# Fitting an antibody to a mixed polar and hydrophobic site on MafB

The site on the bacterial protein MafB posed a problem of mixed chemistry. Two helical leucines lay among glutamates, lysines and a glutamine, with asparagine-rich loops alongside. Covering such leucines is usually favorable, but it also strips water from their polar neighbors, which then need new partners.

Target sequence: MAGGNKSLKIGTQSVEKSTGRTIPNNLKEQLAMEEVKANPQGKTPARIPPMSDTKNGWLAKDGWVKRVQNINKVEIHYIENTRTGEKTDFKFKD

Starting antibody Fv: VH: EVQLVESGGGLVQPKGSLKLSCAASGFTFSDSVMNWVRQAPGKGLEWVARILSKSNNYATYYADSVKDRFTISRDDSQSMLYLQMNNLKTEDTAMYYCVRLEILYTDETIPLYFDYWGQGTLVTVSA VL: DIQMTQSTSSLSASLGDRVTISCRASQDISNDLNWYQQKPDGTVKVLIYYTNNLYSGVPSRFSGSGSGTDYSLTISNLEQEDIATYFCQQMNSLLITFGGGTKLEIK

Modelled complex:
């Protein structure tokens, strides 16, 4: 899965979005990430700012939302375009 | 009864290639996470490679020592695990074990361990 | 990478003895520690998973303990069939690593 949308403006990151980690620390995390990628069922938390990542072009106005999925005690974040169904930028929450 | 039977080991020259096979029975192979583990003569055990289940898109992972030279693969219709070994080095001389990873989901932990091992197949890389 | 050290490479004991095999991790592994038995014919079996859980069918004379970086396998009432090499193995990191093994012999 690739996020390749046109860049608009430089966005901001929340503290929770700043990890950026995509490499699992252990096998438990590796298995959890592969399960989320295969069967994404994440939900959007109520208390996060709208998507404004202009560097990557992931903007709320274009349909992008943050998703959070907890599986086997591993919290995983990704983004989903609610208009296209595209899911990308899968990352671990540290 | 769970069984894992390796084959395909033998004598090979450096820079040569060899393909190992592991025949599985007694469990639903497509649900399994499979690994190769090796043991050099007189040495300890070293994890080599892993391939995830069908539901996890058969994702693969390798030890640094074999990355880009070895390829793990599986054929779920025949319940077979494979290890394609290319550009072999004398350091690859070892007994190679086919190993199943058990994932035990509990309320508090997720223990992971190798619950079934094959008898091994010997690979000797010698000039 | 997490290095696993079994400081005793070889151990001799008598039938009926109680023996303890030690395993040390280079960092905290949060009880993600397994024990395997390799018989002289090369057959490998899991004995204990997650520090102290006895695998199904393993005799109760085997037990595990430890936390943090220090772990042990204890065999009480040693029997002839216990002649083997014992390996610890951590699952706390993506790179799975084993201890160097402890070869148990019976006098």
């Amino acid at each position: 899965m690739a996020g390749g949308n046109k860049s608009l403006k430089i966005g901001t990151q929340s503290v929770e979005k700043s990890t950026g980690r995509t490499i699992p620390n252990n096998l438990k995390e590796q298995l959890a990430m592969e399960e989320v990628k295969a069967n994404p069922q994440g939900k959007t938390p109520a208390r996060i700012p709208p998507m404004s990542d202009t560097k990557n072009g992931w903007l709320a106005k274009d349909g992008w939302v943050k998703r959070v999925q907890n599986i086997n005690k591993v919290e995983i974040h990704y983004i989903e375009n609610t208009r296209t169904g595209e899911k990308t930028d899968f990352k671990f929450k540290d | 009864e769970v069984q894992l039977v390796e084959s395909g080991g033998g004598l090979v020259q450096p820079k040569g290639s060899l393909k190992l096979s592991c025949a599985a029975s007694g469990f639903t192979f497509s649900d399994s996470v499979m690994n190769w583990v090796r043991q050099a003569p007189g040495k300890g055990l070293e994890w080599v490679a892993r391939i995830l289940s069908k539901s996890n898109n058969y994702a693969t992972y390798y030890a640094d020592s074999v990355k880009d030279r070895f390829t793990i693969s599986r054929d779920d219709s025949q319940s077979m695990l494979y290890l394609q070994m290319n550009n072999l080095k004398t350091e690859d001389t070892a007994m190679y074990y086919c190993v199943r990873l058990e994932i035990l989901y509990t309320d508090e932990t997720i223990p992971l361990y190798f619950d079934y091992w094959g008898q091994g197949t010997l690979v000797t890389v010698s000039a | 990478d997490i290095q696993m050290t079994q400081s005793t490479s070889s151990l001799s004991a008598s039938l009926g003895d109680r023996v303890t095999i030690s395993c040390r991790a280079s960092q905290d592994i949060s009880n993600d520690l397994n024990w395997y038995q390799q018989k002289p014919d090369g057959t490998v079996k899991v004995l204990i998973y997650y520090t102290n859980n006895l695998y199904s069918g393993v005799p109760s004379r085997f037990s595990g303990s430890g936390s943090g970086t220090d772990y042990s396998l204890t065999i009480s009432n040693l029997e002839q069939e216990d002649i083997a090499t014992y390996f610890c193995q951590q699952m706390n990191s993506l790179l799975i690593t084993f201890g160097g093994g402890t070869k148990l012999e019976i006098k």

All structures and changes in binding described here were computed, not measured. Numbering is sequential along each chain and follows no antibody scheme. Binder residues are marked VH or VL, and unmarked residues belong to MafB. Each mutant was made from, and compared with, the best design so far, called the reference.

## CDR-H2 and the light-chain loops

With VH R50F + L52Y, predicted affinity fell far below that of the starting design. In CDR-H2, VH Arg50 had lain against Leu27 and hydrogen-bonded to Gln30, while VH Leu52 met Leu31 and Glu34. The mutant could not be placed reliably, so its contacts were unknown. Phenylalanine cannot make arginine's hydrogen bond, and either ring may have crowded the helix, but their effects could not be separated.

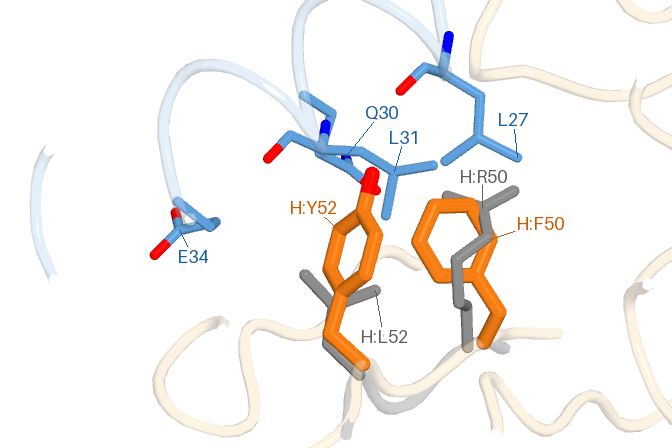
VH R50F + L52Y is overlaid on the reference pose near Leu27, Gln30, Leu31 and Glu34, with old side chains gray, new ones orange and target residues blue. Dashes in these pictures mark polar contacts in a single prediction; the description keeps to bonds found in a majority of the models.

The computed effect of VL D32N was a large reduction in binding. VL Asp32, in CDR-L1, had made no steady contact with MafB, and the mutant had no dependable pose, so contacts did not explain the loss. Because asparagine is nearly the same size, the negative charge may have mattered.

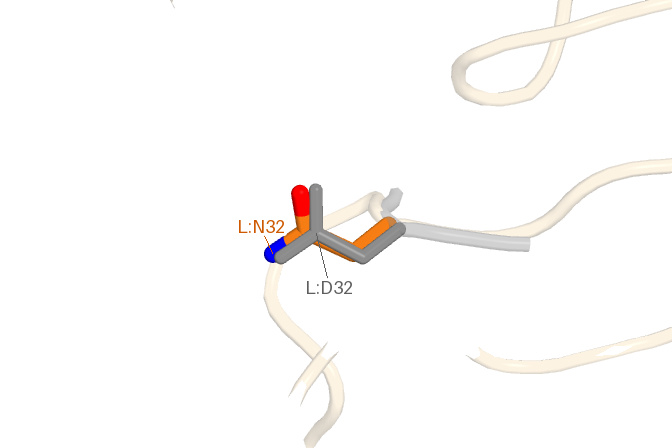
VL D32N is shown with no target residue close enough to draw.

After VL L94F, the binder was predicted to hold MafB much more loosely than the reference did. VL Leu94, in CDR-L3, had nestled against Pro24, Asn26 and Gln30, with a backbone-to-backbone hydrogen bond to Asn25. No trustworthy complex emerged with phenylalanine, whose rigid ring perhaps prevented so close an approach.

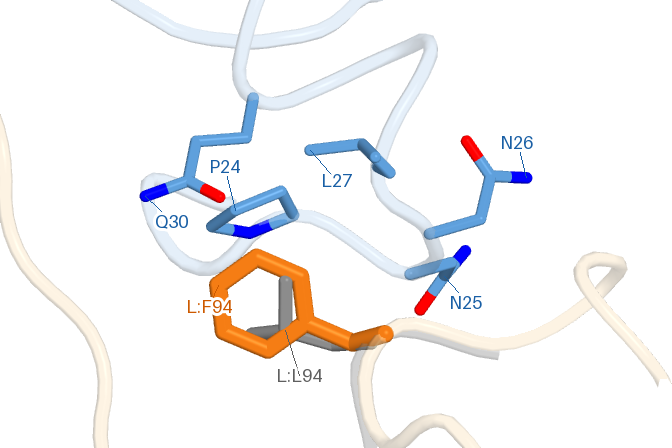
VL L94F is shown beside Pro24, Asn25, Asn26, Leu27 and Gln30.

## Around the target's Leu27 and Leu31

The binder with VH R50K + I110V was a far weaker predicted hit. The original residues had reached Leu27 and Gln30 from VH Arg50, and Lys28 and Asn72 from VH Ile110 in CDR-H3. The new contacts could not be established. Lysine keeps the charge without arginine's hydrogen-bonding geometry, and valine is a carbon smaller than isoleucine, so either could have been responsible.

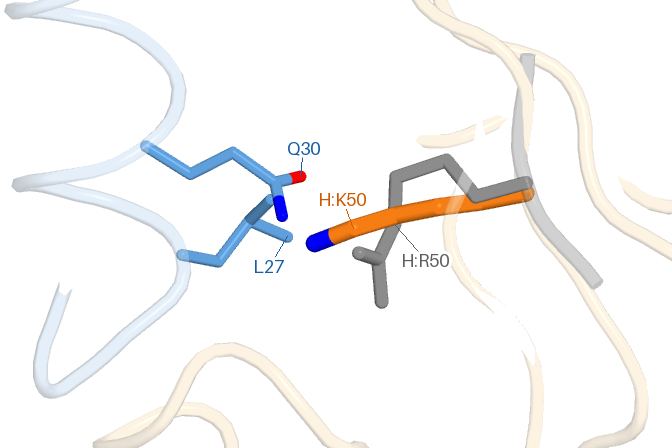
VH R50K is overlaid on the reference pose near Leu27 and Gln30.

The VH L101V replacement severely compromised predicted affinity. VH Leu101, in CDR-H3, had rested on Leu27, and the mutant found no convincing position. Valine is shorter and branches closer to the backbone, which may have cost reach or altered the loop.

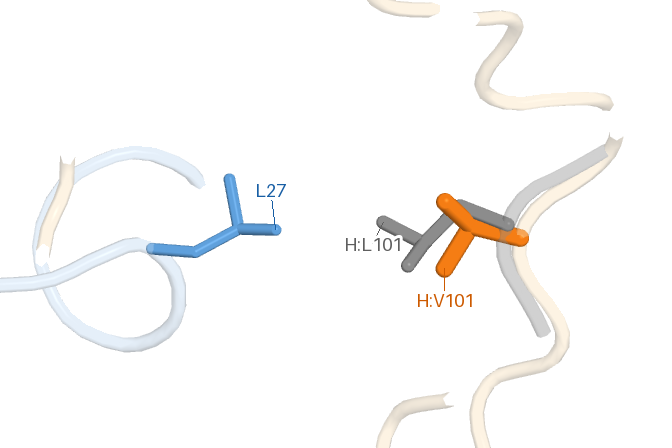
VH L101V is overlaid on the reference pose beside Leu27.

In the VH I103Y + L112M mutant, the modelled interaction was greatly weakened. These CDR-H3 residues had covered the helical leucines, VH Ile103 on Leu31 and VH Leu112 on Leu27. Their replacements gave no reliable complex. Branched aliphatic groups may have fitted better than a bulky phenol or a flexible thioether, though neither change was tested alone.

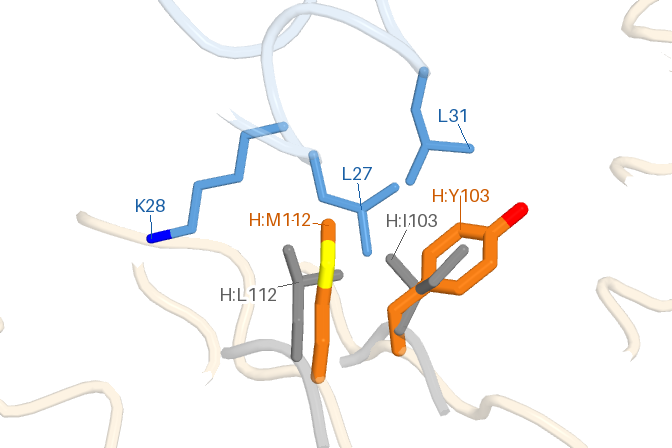
VH I103Y + L112M is shown with Leu27, Lys28 and Leu31.

With VL S93Q + L94E, expected affinity dropped steeply. VL Ser93 had only grazed Asn25, Asn26 and Leu27, next to the closer-fitting VL Leu94, and the mutant's placement was uncertain. Burying a carboxylate where leucine had sat was a plausible cost, although the longer glutamine might also have interfered.

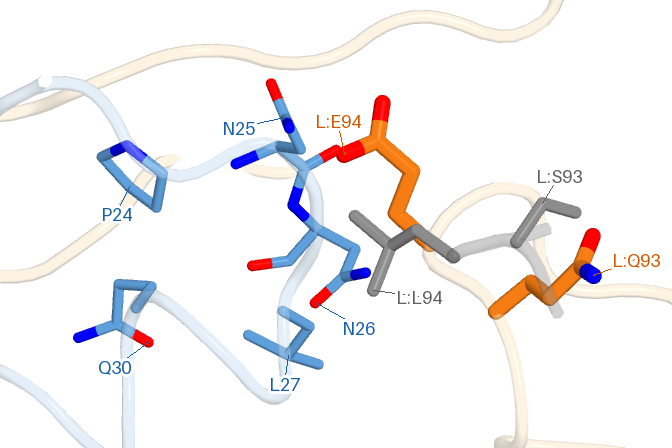
VL S93Q + L94E is shown with Pro24, Asn25, Asn26, Leu27 and Gln30.

## CDR-H2 and the tip of CDR-H3

The predicted effect of VH L52A was an improvement, and this mutant replaced the starting design as the reference. Where leucine had pressed on Leu31 and Glu34, alanine merely brushed Glu34, and the antibody shifted. VH Tyr105 gained packing with Ile71, VH Thr106 a backbone hydrogen bond with Asn72, and VH Leu112 contact with Leu31. In exchange, VH Arg50 and VH Leu101 left Leu27, and VH Asp107 lost its backbone hydrogen bond with Lys73. The smaller side chain apparently allowed a better overall fit.

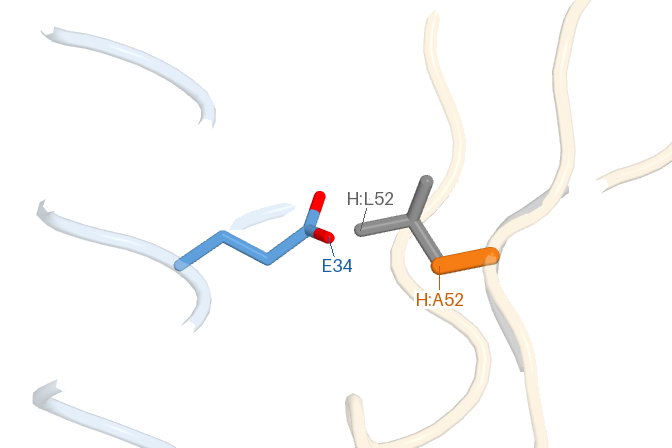
VH L52A is shown near Glu34, with the old binder overlaid on the new pose.

After VH Y105K, the binder held MafB more loosely in the prediction. In CDR-H3, tyrosine's packing on Ile71 and Asn72 gave way to a lysine salt bridge with Glu35, and the pose moved. VH Thr106 and VH Asp107 now bonded backbone to backbone with Asn72 and Lys73, but VH Ile110 left Lys28 and VL Asn92 lost its backbone bond to Leu27. The new charge pair seemingly did not repay those losses.

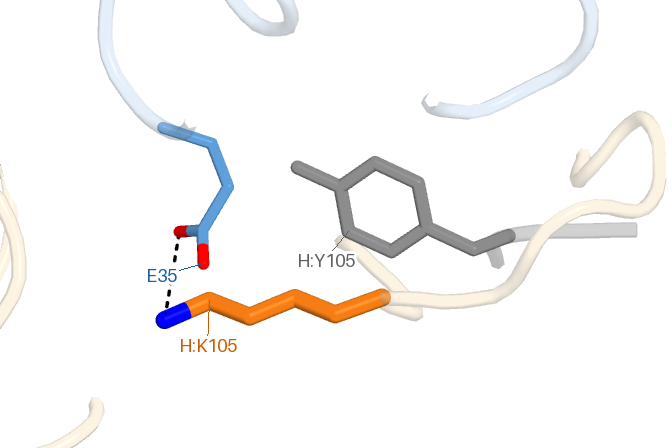
VH Y105K is shown near Glu35, with the old binder overlaid on the new pose.

The binder with VH I110M was a comparable predicted hit, leaving the reference unchanged. Methionine kept the contacts with Lys28 and Asn72 and also reached Leu31. Nearby, VH Tyr105 traded packing on Asn72 for Glu35, and backbone hydrogen bonding with Asn72 passed from VH Thr106 to VH Tyr105 and VH Asp107. These exchanges appeared to cancel.

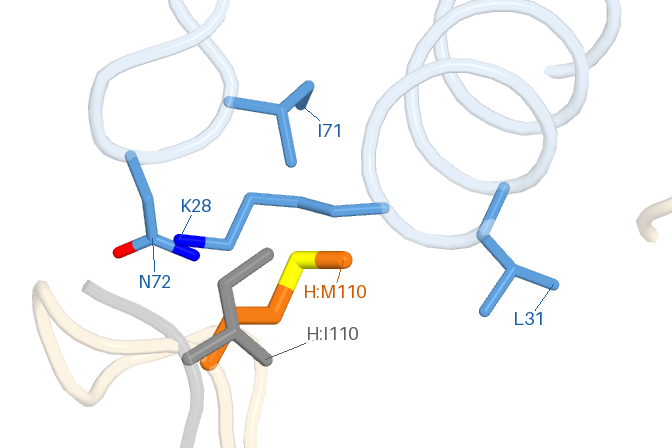
VH I110M is shown with Lys28, Leu31, Ile71 and Asn72.

## CDR-L3 and the polar rim

The VL L95P replacement sharply reduced computed affinity. VL Leu95 had no steady target contact, and the mutant could not be positioned with confidence, so contacts offered no explanation. Proline restricts the backbone and removes an amide hydrogen, which may have distorted CDR-L3.

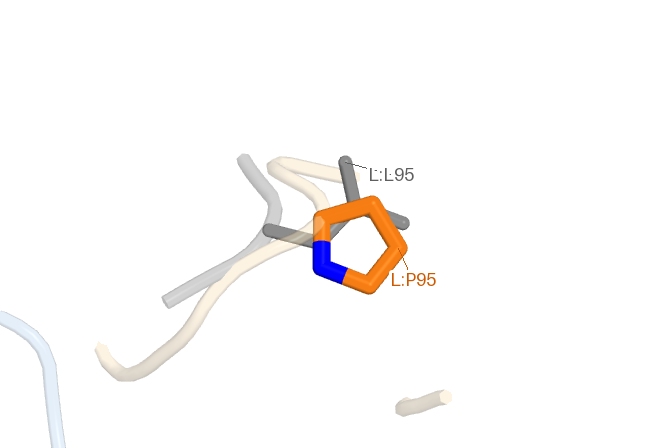
VL L95P is shown with no target residue close enough to draw.

In the VL S93W mutant, the predicted interaction was much weaker. Serine had just skimmed Leu27, and tryptophan yielded no credible pose. Limited room at this position would fit both this result and that of the earlier mutant carrying glutamine here.

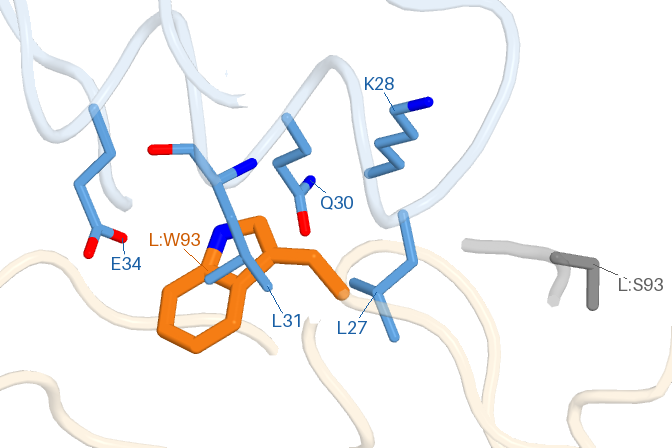
VL S93W is overlaid on the reference pose near Leu27, Lys28, Gln30, Leu31 and Glu34.

With VH S55V + N56H, predicted affinity decreased. In CDR-H2, VH Ser55 had made a backbone hydrogen bond with Asn39, while VH Asn56 hydrogen-bonded to Glu34 and Glu35 and lay against Glu34 and Ala38. Valine only brushed those helical residues, and histidine settled on Leu31. The shifted pose restored VH Arg50 to Leu27 and VH Asp107 to Lys73, but cost framework residue VH Tyr61 its Gln30 packing and Glu34 hydrogen bond, and VH Tyr105 its Ile71 contact. Disruption around the glutamates probably outweighed the gains.

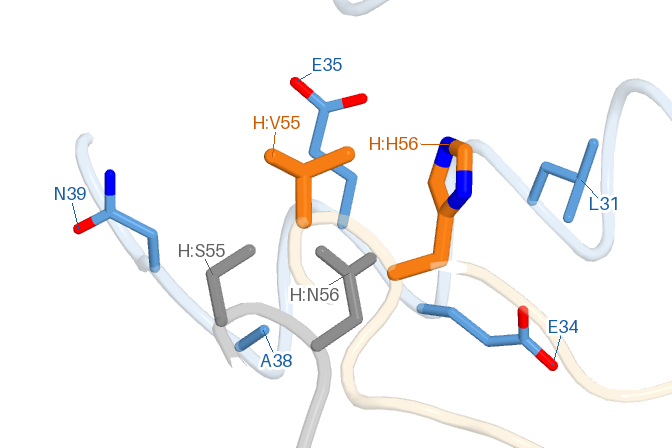
VH S55V + N56H is shown with Leu31, Glu34, Glu35, Ala38 and Asn39.

The computed effect of VH Y105K + I110M was an improvement, and both replacements joined VH L52A in the reference. Lysine gave up tyrosine's packing for light contact with Glu35 and Asn72, while methionine stayed against Lys28 and Asn72. VH Thr106 lost its backbone bond with Asn72, but Lys28 gained a backbone hydrogen bond with VH Thr109 and a salt bridge with VL Asp32. Neither replacement had helped alone, so the benefit seemed cooperative, perhaps arising from better partners for Lys28.

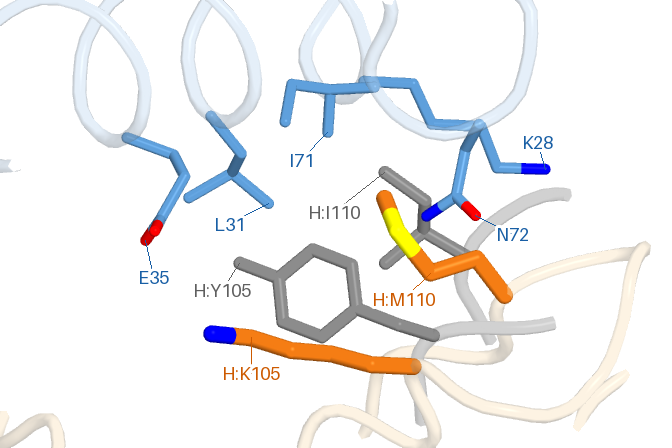
VH Y105K + I110M is shown with Lys28, Leu31, Glu35, Ile71 and Asn72.

After VL M91T, the binder was predicted to hold MafB more tightly, and it became the reference. Both methionine and threonine made only glancing contact with Leu27, and VH Asn56 lost its packing on Ala38. The contacts did not account for the gain, although a smaller residue may have helped CDR-L3 settle.

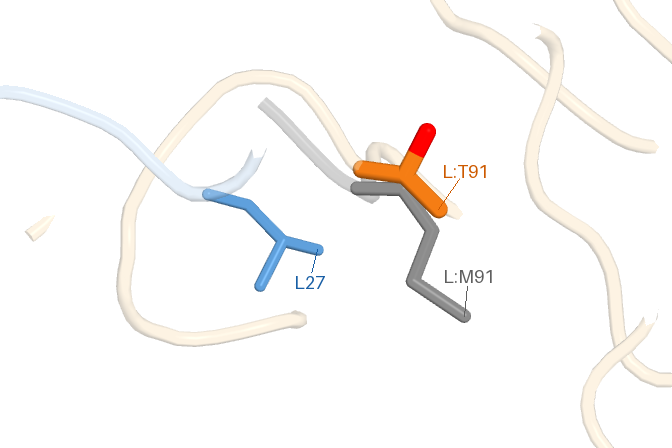
VL M91T is shown beside Leu27.

The binder with VH N56S + D107P was a weaker predicted hit. Serine stayed against Glu34 but lacked asparagine's hydrogen bonds to Glu34 and Glu35. In CDR-H3, proline lightly touched Asn72 and Lys73 where aspartate had grazed Asn72, and VH Lys105 lost its backbone bond with Asn72. Either replacement could have contributed.

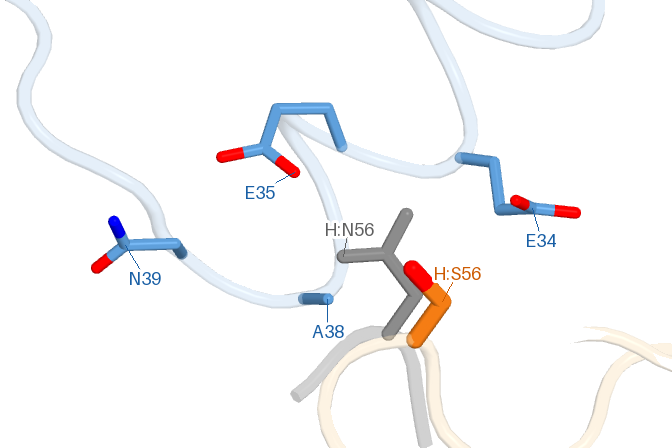
VH N56S, from the double mutant, is shown with Glu34, Glu35, Ala38 and Asn39.

The VH N56S replacement alone also compromised predicted affinity. Packing on Glu34 again survived while the glutamate hydrogen bonds disappeared, suggesting that serine's short hydroxyl could not stand in for the amide. This replacement was therefore enough to cause a loss, although proline's own effect remained unknown.

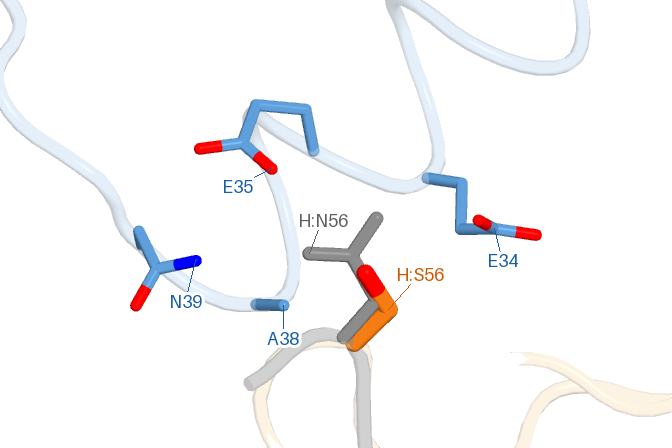
VH N56S is shown with Glu34, Glu35, Ala38 and Asn39.

## The interface as a whole

The best design carried VH L52A + Y105K + I110M and VL M91T. It was predicted to bind far better than the starting antibody, with moderate confidence in the modelled interface.

Final sequence: VH: EVQLVESGGGLVQPKGSLKLSCAASGFTFSDSVMNWVRQAPGKGLEWVARIASKSNNYATYYADSVKDRFTISRDDSQSMLYLQMNNLKTEDTAMYYCVRLEILKTDETMPLYFDYWGQGTLVTVSA VL: DIQMTQSTSSLSASLGDRVTISCRASQDISNDLNWYQQKPDGTVKVLIYYTNNLYSGVPSRFSGSGSGTDYSLTISNLEQEDIATYFCQQTNSLLITFGGGTKLEIK

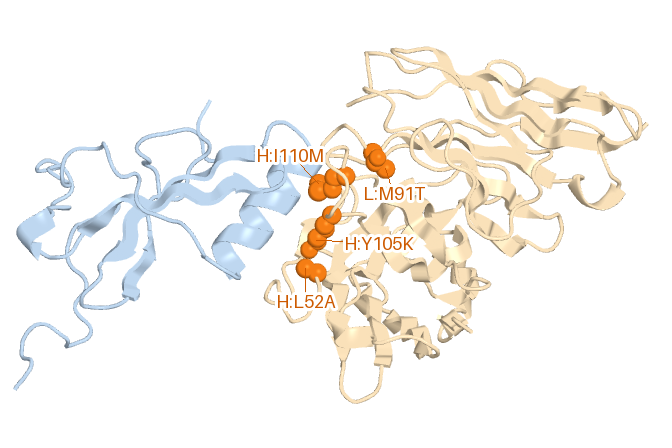
The final complex shows MafB in pale blue and the binder in pale orange, with side chains that differ from the start as orange spheres.

The predictions favored aliphatic cover for the target's leucines. In the final model, VH Leu112 and VL Ile96 met Leu27, while VH Ile103, VH Met110 and VH Leu112 met Leu31. VL Leu94 extended the packing to Pro24, Asn26 and Gln30, and the backbone of VL Asn92 bonded to that of Leu27.

Around this patch, they favored matched polar partners: VH Arg50 for Gln30, VH Tyr61 for Glu34, and the amide of VH Asn56 for Glu34 and Glu35. Salt bridges joined VL Asp32 to Lys28, VH Glu108 to Lys73, and VH Lys105 to Glu35, although that binder lysine helped only together with VH Met110.

Smaller side chains were favored at VH position 52 and VL position 91, but not at VH positions 56 or 101. The predictions also argued against large aromatics at VL positions 93 and 94, proline at VL position 95, and removing the charge of VL Asp32.